Student: How does an antibody grip a mostly helical surface where alanines and leucines lie among amides and acids? It has to cover nonpolar patches without stranding polar groups.

The target is a GRAM domain-containing protein from Curtobacterium: MNGSRGDAERERLDAALLAEEVVLSVAEAKTIIPSTKGLLAITAARVIYTSKRRSWTADLHQAATVSLTRERSRGTIRITSASHVEVFSAKWDAASDLVNVLLTQQAALAEASP

The starting Fv is: VH: QVQLVQSGAEVKKPGSSVKVSCKASGGTFSNHIFSWVRQAPGQGLEWMGWIIELTGKANYAQKFQGRVIITADESSNTAYMELNSLKSEDTAVYYCAKLVLLNVKIGGQRKLVAGEIWGQGTMVTVSS VL: DIVLTQTPLSLPVSLGDQASISCRSSQSLVNSYGYSAFHWYLQKPGQSPKLLIYKISNRASGVPDRFSGSGSGTDFTLKISRVEAEDLGVYFCSQRDYGLHYTFGAGTKLELK

In silico complex, binder last:
């Protein structure tokens, strides 16, 4: 990502990372309510969303279900944790890649839990 | 409890293909990963590959790359394994297995714990 | 490639005996979380493999406490304190990496003398 907008988006994401936390997959994503544009990232242990006006995180071992639906060239990712649903829209290829990484990391974490 | 039910036994000629199905039913379907494992008569277990049902992304063991196609139908919660260019060495019982993520209460907290369910197996015999 | 080597390949016993089965990995099985995805399966004649012990030492649901698993790094052991007839069959060790790629040992047949 080039330009000052892309730098600012990545800078917000980097600030939300824990020490030595590594991003495994990241893409531009939009929220629906409220409508925001930001970055959705998967690490080994977390899902992280950052934008100018909001941020959200969830531990992968606490993310109960994930769904993915396609509308033309976009994917809608729904992450249900406890009683909360977070909904993200991204380009289809990006959404698919994010979900693949999320599910493989979630499975690995579930095996790592005591 | 989740159950995996596989399609019936098949007898095939060398050079043909076989497609085995694996339907998950019962329980909560919070996991999306099917694996395929085979066992030749008198032999050990051999992993063939897996699929993430939700995205259709499959990953294959190197030995089977180019001969195996693993697919899934999310709406019917069914995975398929197709093995092409069959040889007598492909005579085996073919098993599906599903990674099951269970929501378990541990010390007052809800956590996801991995489990695994196996199908009953499908005998595929390749003979002239 | 990770190789799992089981010993012995055949273990003749009398009912009531203690039994011990070893599995050695060609590489350490500790992931970045300090966890090993090392499991034991039992396959009885004419049946599919069934999970017996998961994560080295945790008994699967319905598995009697006469079964215990131990080990770390590269060396793993399954023990049966008093063998019963229902324990006869083939025992497999397995590991699963981050890509959910399975590796199995060759198996140990627990059988009557």

Tutor: Initially, VH loops rest against target Asn100, Leu103, Gln106 and Ala107, while VL Arg96 pairs with target Glu111. Numbering is sequential along each chain. All structures and binding effects here are computed, and would take experiments to confirm.

Student: What happens with VH Leu99 to Val, Lys111 to Tyr and Ala114 to Leu?

Tutor: Predicted binding is much weaker, with no reliable pose. VH Leu99 originally meets target Ala107, VH Lys111 grazes target His61, and VH Ala114 sits against target Ala110 and Glu111. Leucine may crowd that last spot, but the swaps cannot be judged separately.

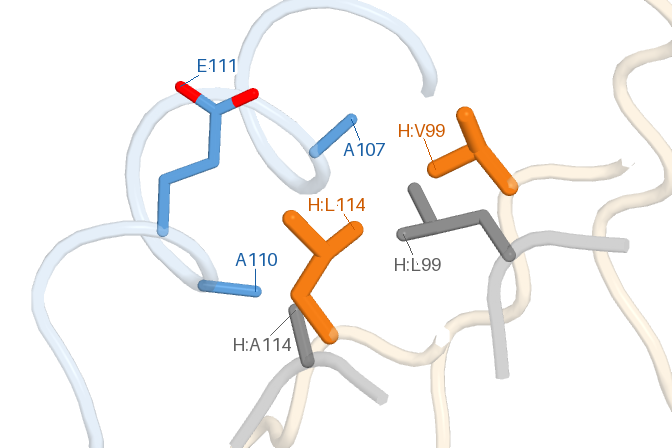
VH Ala114 to Leu and Leu99 to Val (old gray, new orange) beside target Ala107, Ala110 and Glu111 (blue). Here and below, any dashes link polar atoms that lie close in one sampled model; the description keeps to bonds found in a majority of the models.

Student: And VH Leu54 to Ile, VH Ala114 to His and VL Tyr35 to Trp?

Tutor: Again predicted binding is much weaker, and the pose uncertain. Larger rings might not fit where VH Ala114 meets target Ala110 and VL Tyr35 meets target Ala112. VH Leu54 has only glancing contacts to lose.

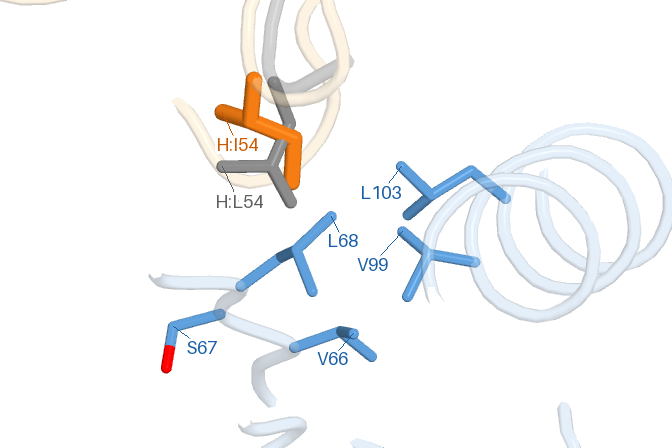
VH Leu54 to Ile near target Leu68, Val99 and Leu103.

Student: What about VH Arg110 to Tyr with VL Lys55 to Met?

Tutor: This step gives far weaker predicted binding and no trustworthy structure. VH Arg110 only brushes target Gln62, but VL Lys55 hydrogen-bonds to the backbone of target Ala110, Glu111 and Ser113. Methionine cannot donate those bonds, a plausible cause.

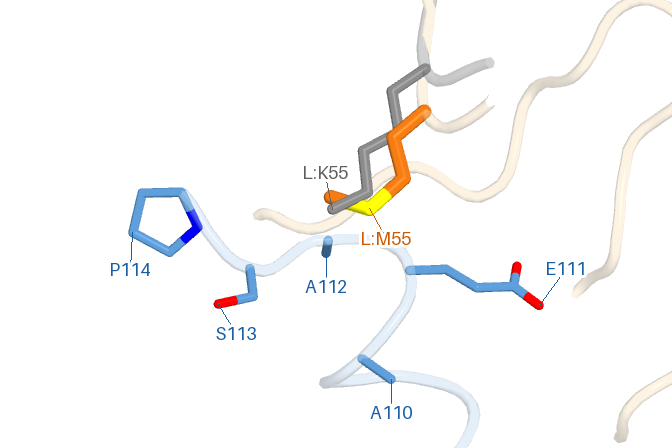
VL Lys55 to Met beside target Ala110 through Pro114.

Student: Suppose we combine VH Leu54 to Ile, VH Lys111 to Arg and VL Tyr98 to Gln?

Tutor: Predicted binding is stronger, making this the best design so far. Glancing contacts become packing: VH Ile54 against nonpolar target Val99 and Leu103, and VH Arg111 against target His61. VL Gln98, like the tyrosine, only skims the surface, while VH Lys57 gains a salt bridge to target Asp97. No single swap can claim the gain.

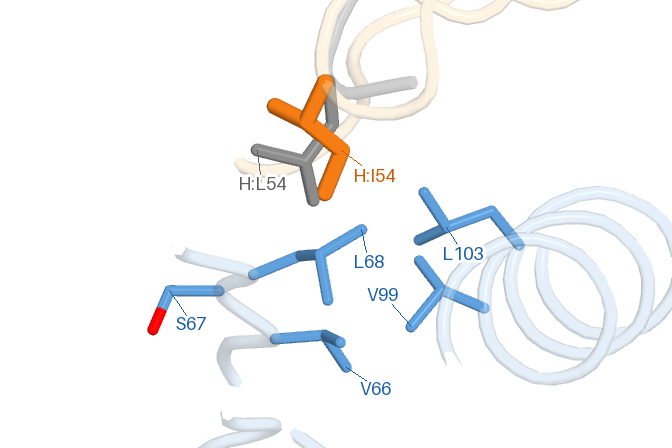
VH Leu54 to Ile with target Leu68, Val99 and Leu103.

Student: Building on that, VH Leu102 to Tyr?

Tutor: It is kept, since predicted binding is stronger. Neither side chain touches the target steadily, and VL Lys55 stops packing against target Glu111, so the contacts don't explain it.

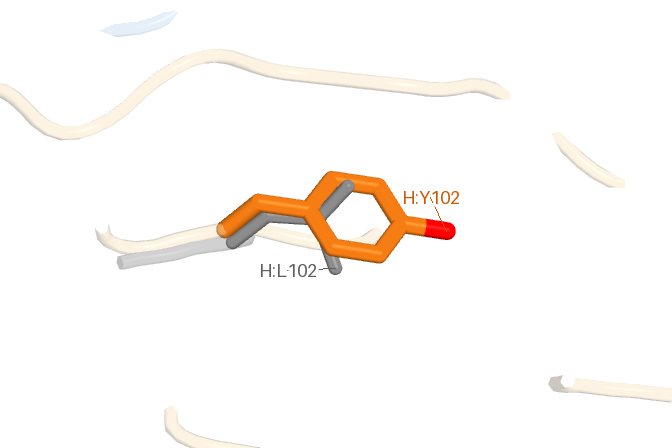
VH Leu102 to Tyr, with no target residue close enough to draw.

Student: And next door, VH Leu101 to Phe?

Tutor: Predicted binding is weaker. Leucine lies against target Gln106 and Ala107; the ring trades Gln106 for Ala110, and VL His39 loses a hydrogen bond to target Glu111. Extra bulk may disturb the neighboring contacts.

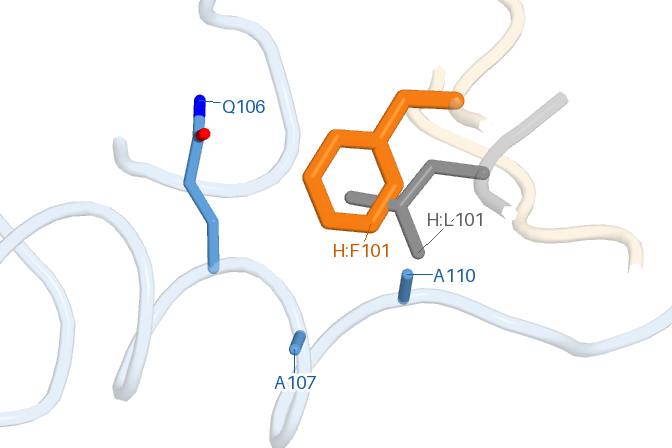
VH Leu101 to Phe by target Gln106, Ala107 and Ala110.

Student: How does VL Ala37 to Phe fare?

Tutor: Much weaker predicted binding follows, without a dependable pose. Alanine just reaches target Glu111, and a rigid, nonpolar ring probably fits poorly beside that acid.

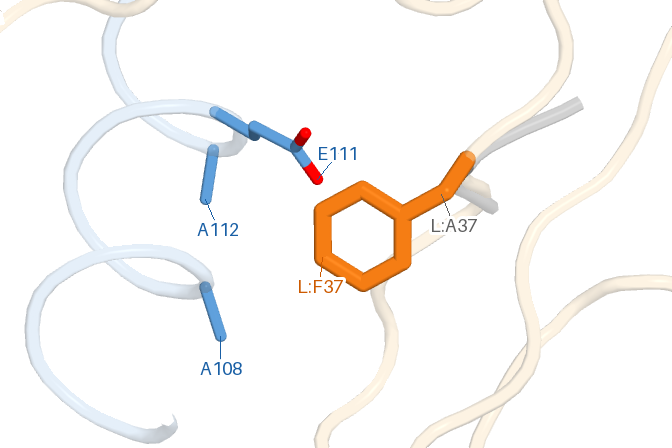
VL Ala37 to Phe near target Ala108, Glu111 and Ala112.

Student: What of VH Glu53 to Pro with VH Leu101 to Val?

Tutor: Predicted binding is stronger, and both carry forward. The smaller VH Val101 retains target Ala107, while VH position 53 makes no lasting contact either way. VH Ile54 shifts from target Val99 and Leu103 to Leu68, and VH Asn31 bonds to target Val66's backbone. Proline may reshape its loop, though this step doesn't isolate that.

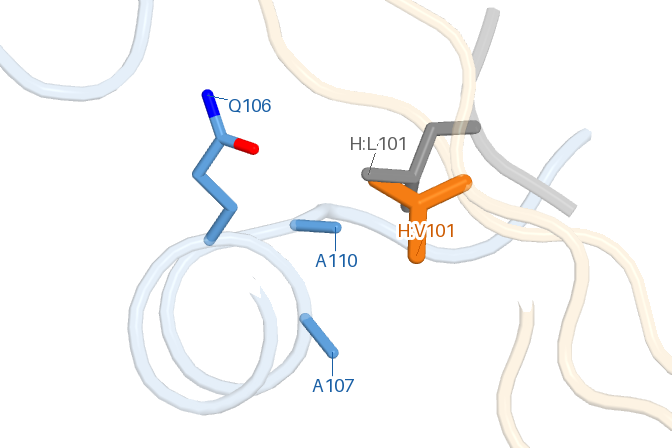
VH Leu101 to Val by target Gln106, Ala107 and Ala110.

Student: Then VH Val101 to Ile with VH Arg110 to Tyr?

Tutor: The pair makes predicted binding weaker. Isoleucine adds target Ala110 to its Ala107 contact, and tyrosine loses arginine's faint touch on target His61. Phenylalanine at VH 101 also reaches Ala110, so that extra packing may not help, although tyrosine could be responsible here.

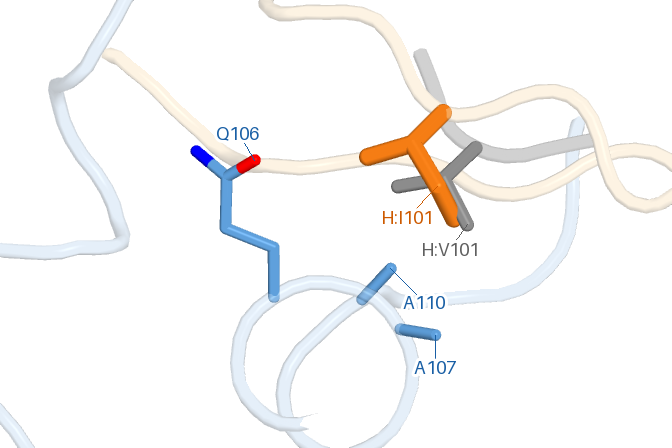
VH Val101 to Ile by target Gln106, Ala107 and Ala110.

Student: What does VH Ala114 to Ser do?

Tutor: With stronger predicted binding, it becomes the best design so far. Yet alanine's backbone bonds to target Glu111 and Ser113 give way to light contact with Ala110 and Glu111, while VH Ile54 picks up target Ser67. A small hydroxyl may suit these polar surroundings, but the contacts offer no clear reason.

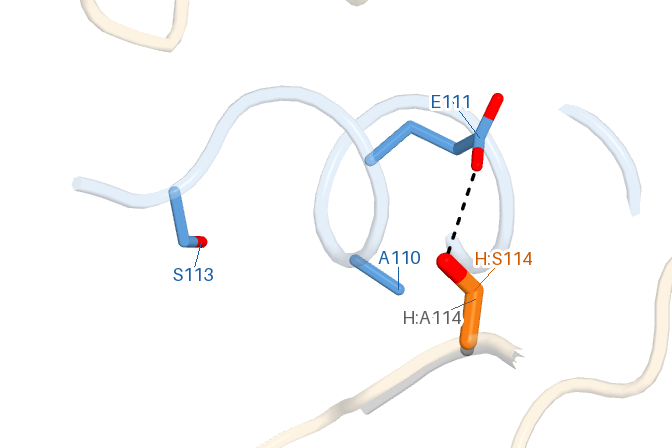
VH Ala114 to Ser beside target Ala110, Glu111 and Ser113.

Student: And VH Ile52 to Tyr, Leu112 to Val and Ser114 to Ala?

Tutor: Together they leave predicted binding far weaker. VH position 52 loses target Asn100, as does VH Trp50. The shorter VH Val112 loses target Leu109, though it gains a backbone bond to Glu111. VH position 114 keeps its light contacts. Lost packing and the serine's removal may both contribute.

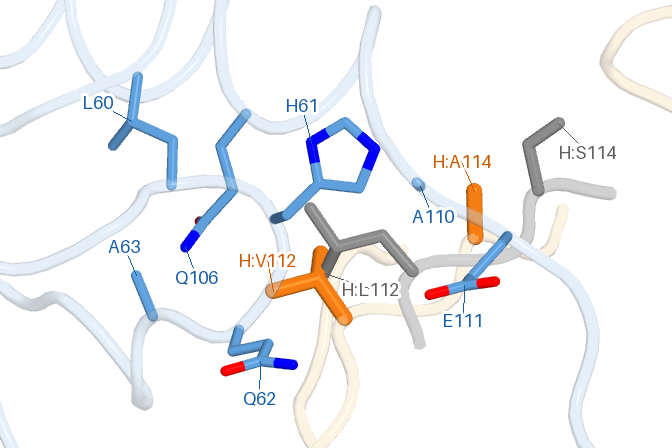
VH Leu112 to Val and Ser114 to Ala near target His61, Gln106, Ala110 and Glu111.

Student: How about VH Ala58 to Pro with VL Ala37 to Gln?

Tutor: Predicted binding comes out stronger, so both stay. VL Gln37 exchanges alanine's packing against target Glu111 for a hydrogen bond to target Ala108's backbone, something phenylalanine's ring cannot offer. VH position 58 still makes no steady contact, but VH Ile33 and Trp50 now reach target Thr104. Either swap could matter.

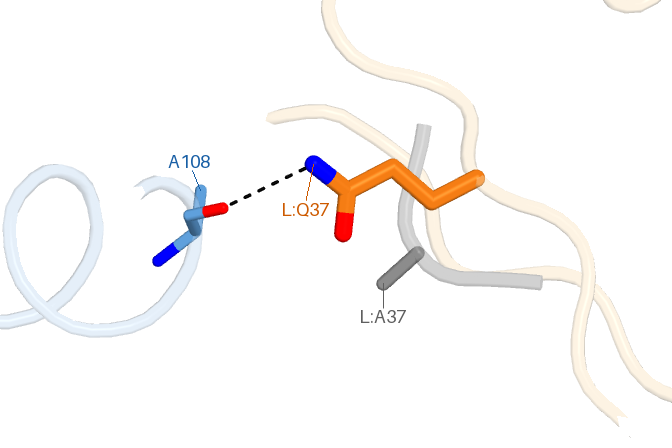
VL Ala37 to Gln beside target Ala108, with the old binder laid onto the new pose.

Student: What follows from VH Thr55 to Asn and VH Asn103 to Gln?

Tutor: Predicted binding is much weaker. VH Gln103 preserves the contacts with target His61 and Ala64, which points suspicion at the other swap. VH Thr55 touches target Leu68 and Val99 while hydrogen-bonding to Asn100. Asparagine bonds to target Ser96 and Asp97 instead and loses both nonpolar contacts, perhaps for want of threonine's methyl group. VH Lys57 also loses its salt bridge to target Asp93.

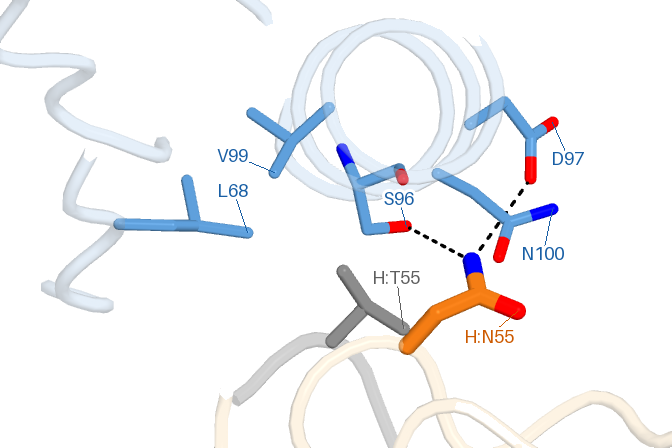
VH Thr55 to Asn among target Leu68, Ser96, Asp97, Val99 and Asn100.

Student: And VH Ile54 to Val, VL Tyr54 to Ile and VL Arg96 to Pro?

Tutor: Predicted binding is essentially unchanged, and the swaps aren't kept. VH Val54 holds target Leu68 but drops Ser67. VL Ile54 still touches target Ala112, without tyrosine's hydrogen bond or Glu111 contact, and VL Pro96 gives up only faint contacts. These may be dispensable, or the effects may cancel.

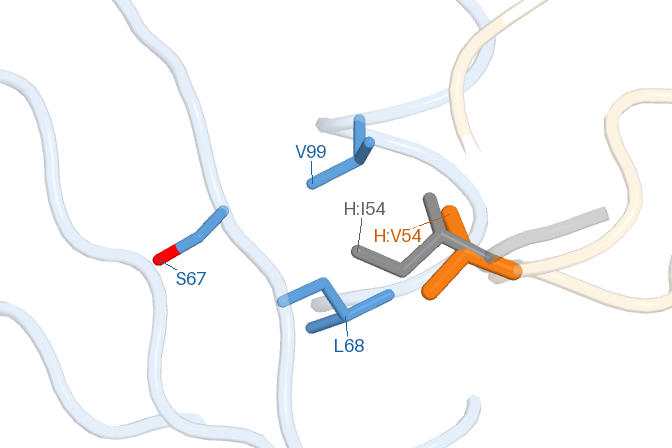
VH Ile54 to Val near target Ser67, Leu68 and Val99.

Student: Which design is best overall?

Tutor: The one carrying VH Pro53, Ile54, Pro58, Val101, Tyr102, Arg111 and Ser114, with VL Gln37 and Gln98. Its predicted binding is much stronger than at the start, and its interface is confidently modelled.

Its sequence is: VH: QVQLVQSGAEVKKPGSSVKVSCKASGGTFSNHIFSWVRQAPGQGLEWMGWIIPITGKPNYAQKFQGRVIITADESSNTAYMELNSLKSEDTAVYYCAKLVVYNVKIGGQRRLVSGEIWGQGTMVTVSS VL: DIVLTQTPLSLPVSLGDQASISCRSSQSLVNSYGYSQFHWYLQKPGQSPKLLIYKISNRASGVPDRFSGSGSGTDFTLKISRVEAEDLGVYFCSQRDQGLHYTFGAGTKLELK

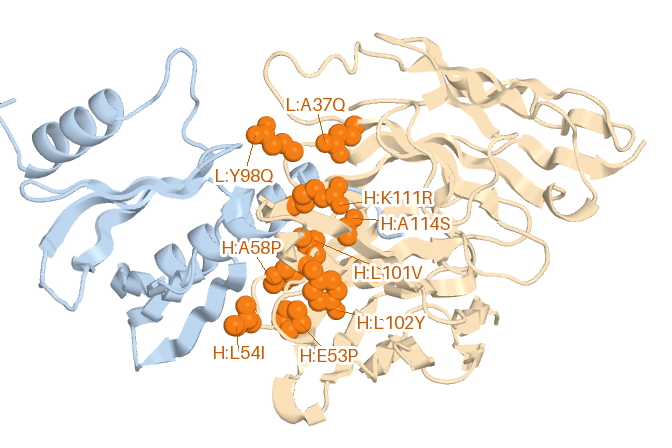
The final complex, with the target pale blue, the binder pale orange and changed side chains as orange spheres.

Student: So what does this target want?

Tutor: The predictions favor nonpolar packing along the helix: VH Trp50 and Ile52 around target Asn100, compact VH Val101 on target Gln106 and Ala107, and VH Leu112 reaching target Leu109. VH Ile54 covers target Leu68, VH Thr55 combines packing with a hydrogen bond, and positive VH Lys57 pairs with target Asp93 and Asp97.

Along the target backbone from Ala108 to Ser113, they favor hydrogen-bonding partners: VL Gln37, VL Lys55 and small VH Ser114. They disfavor phenylalanine at VH 101 or VL 37. More tentatively, because those swaps come in groups, they argue against enlarging VH 114, shortening VH Leu112, or replacing VH Ile52, VH Thr55 or VL Lys55.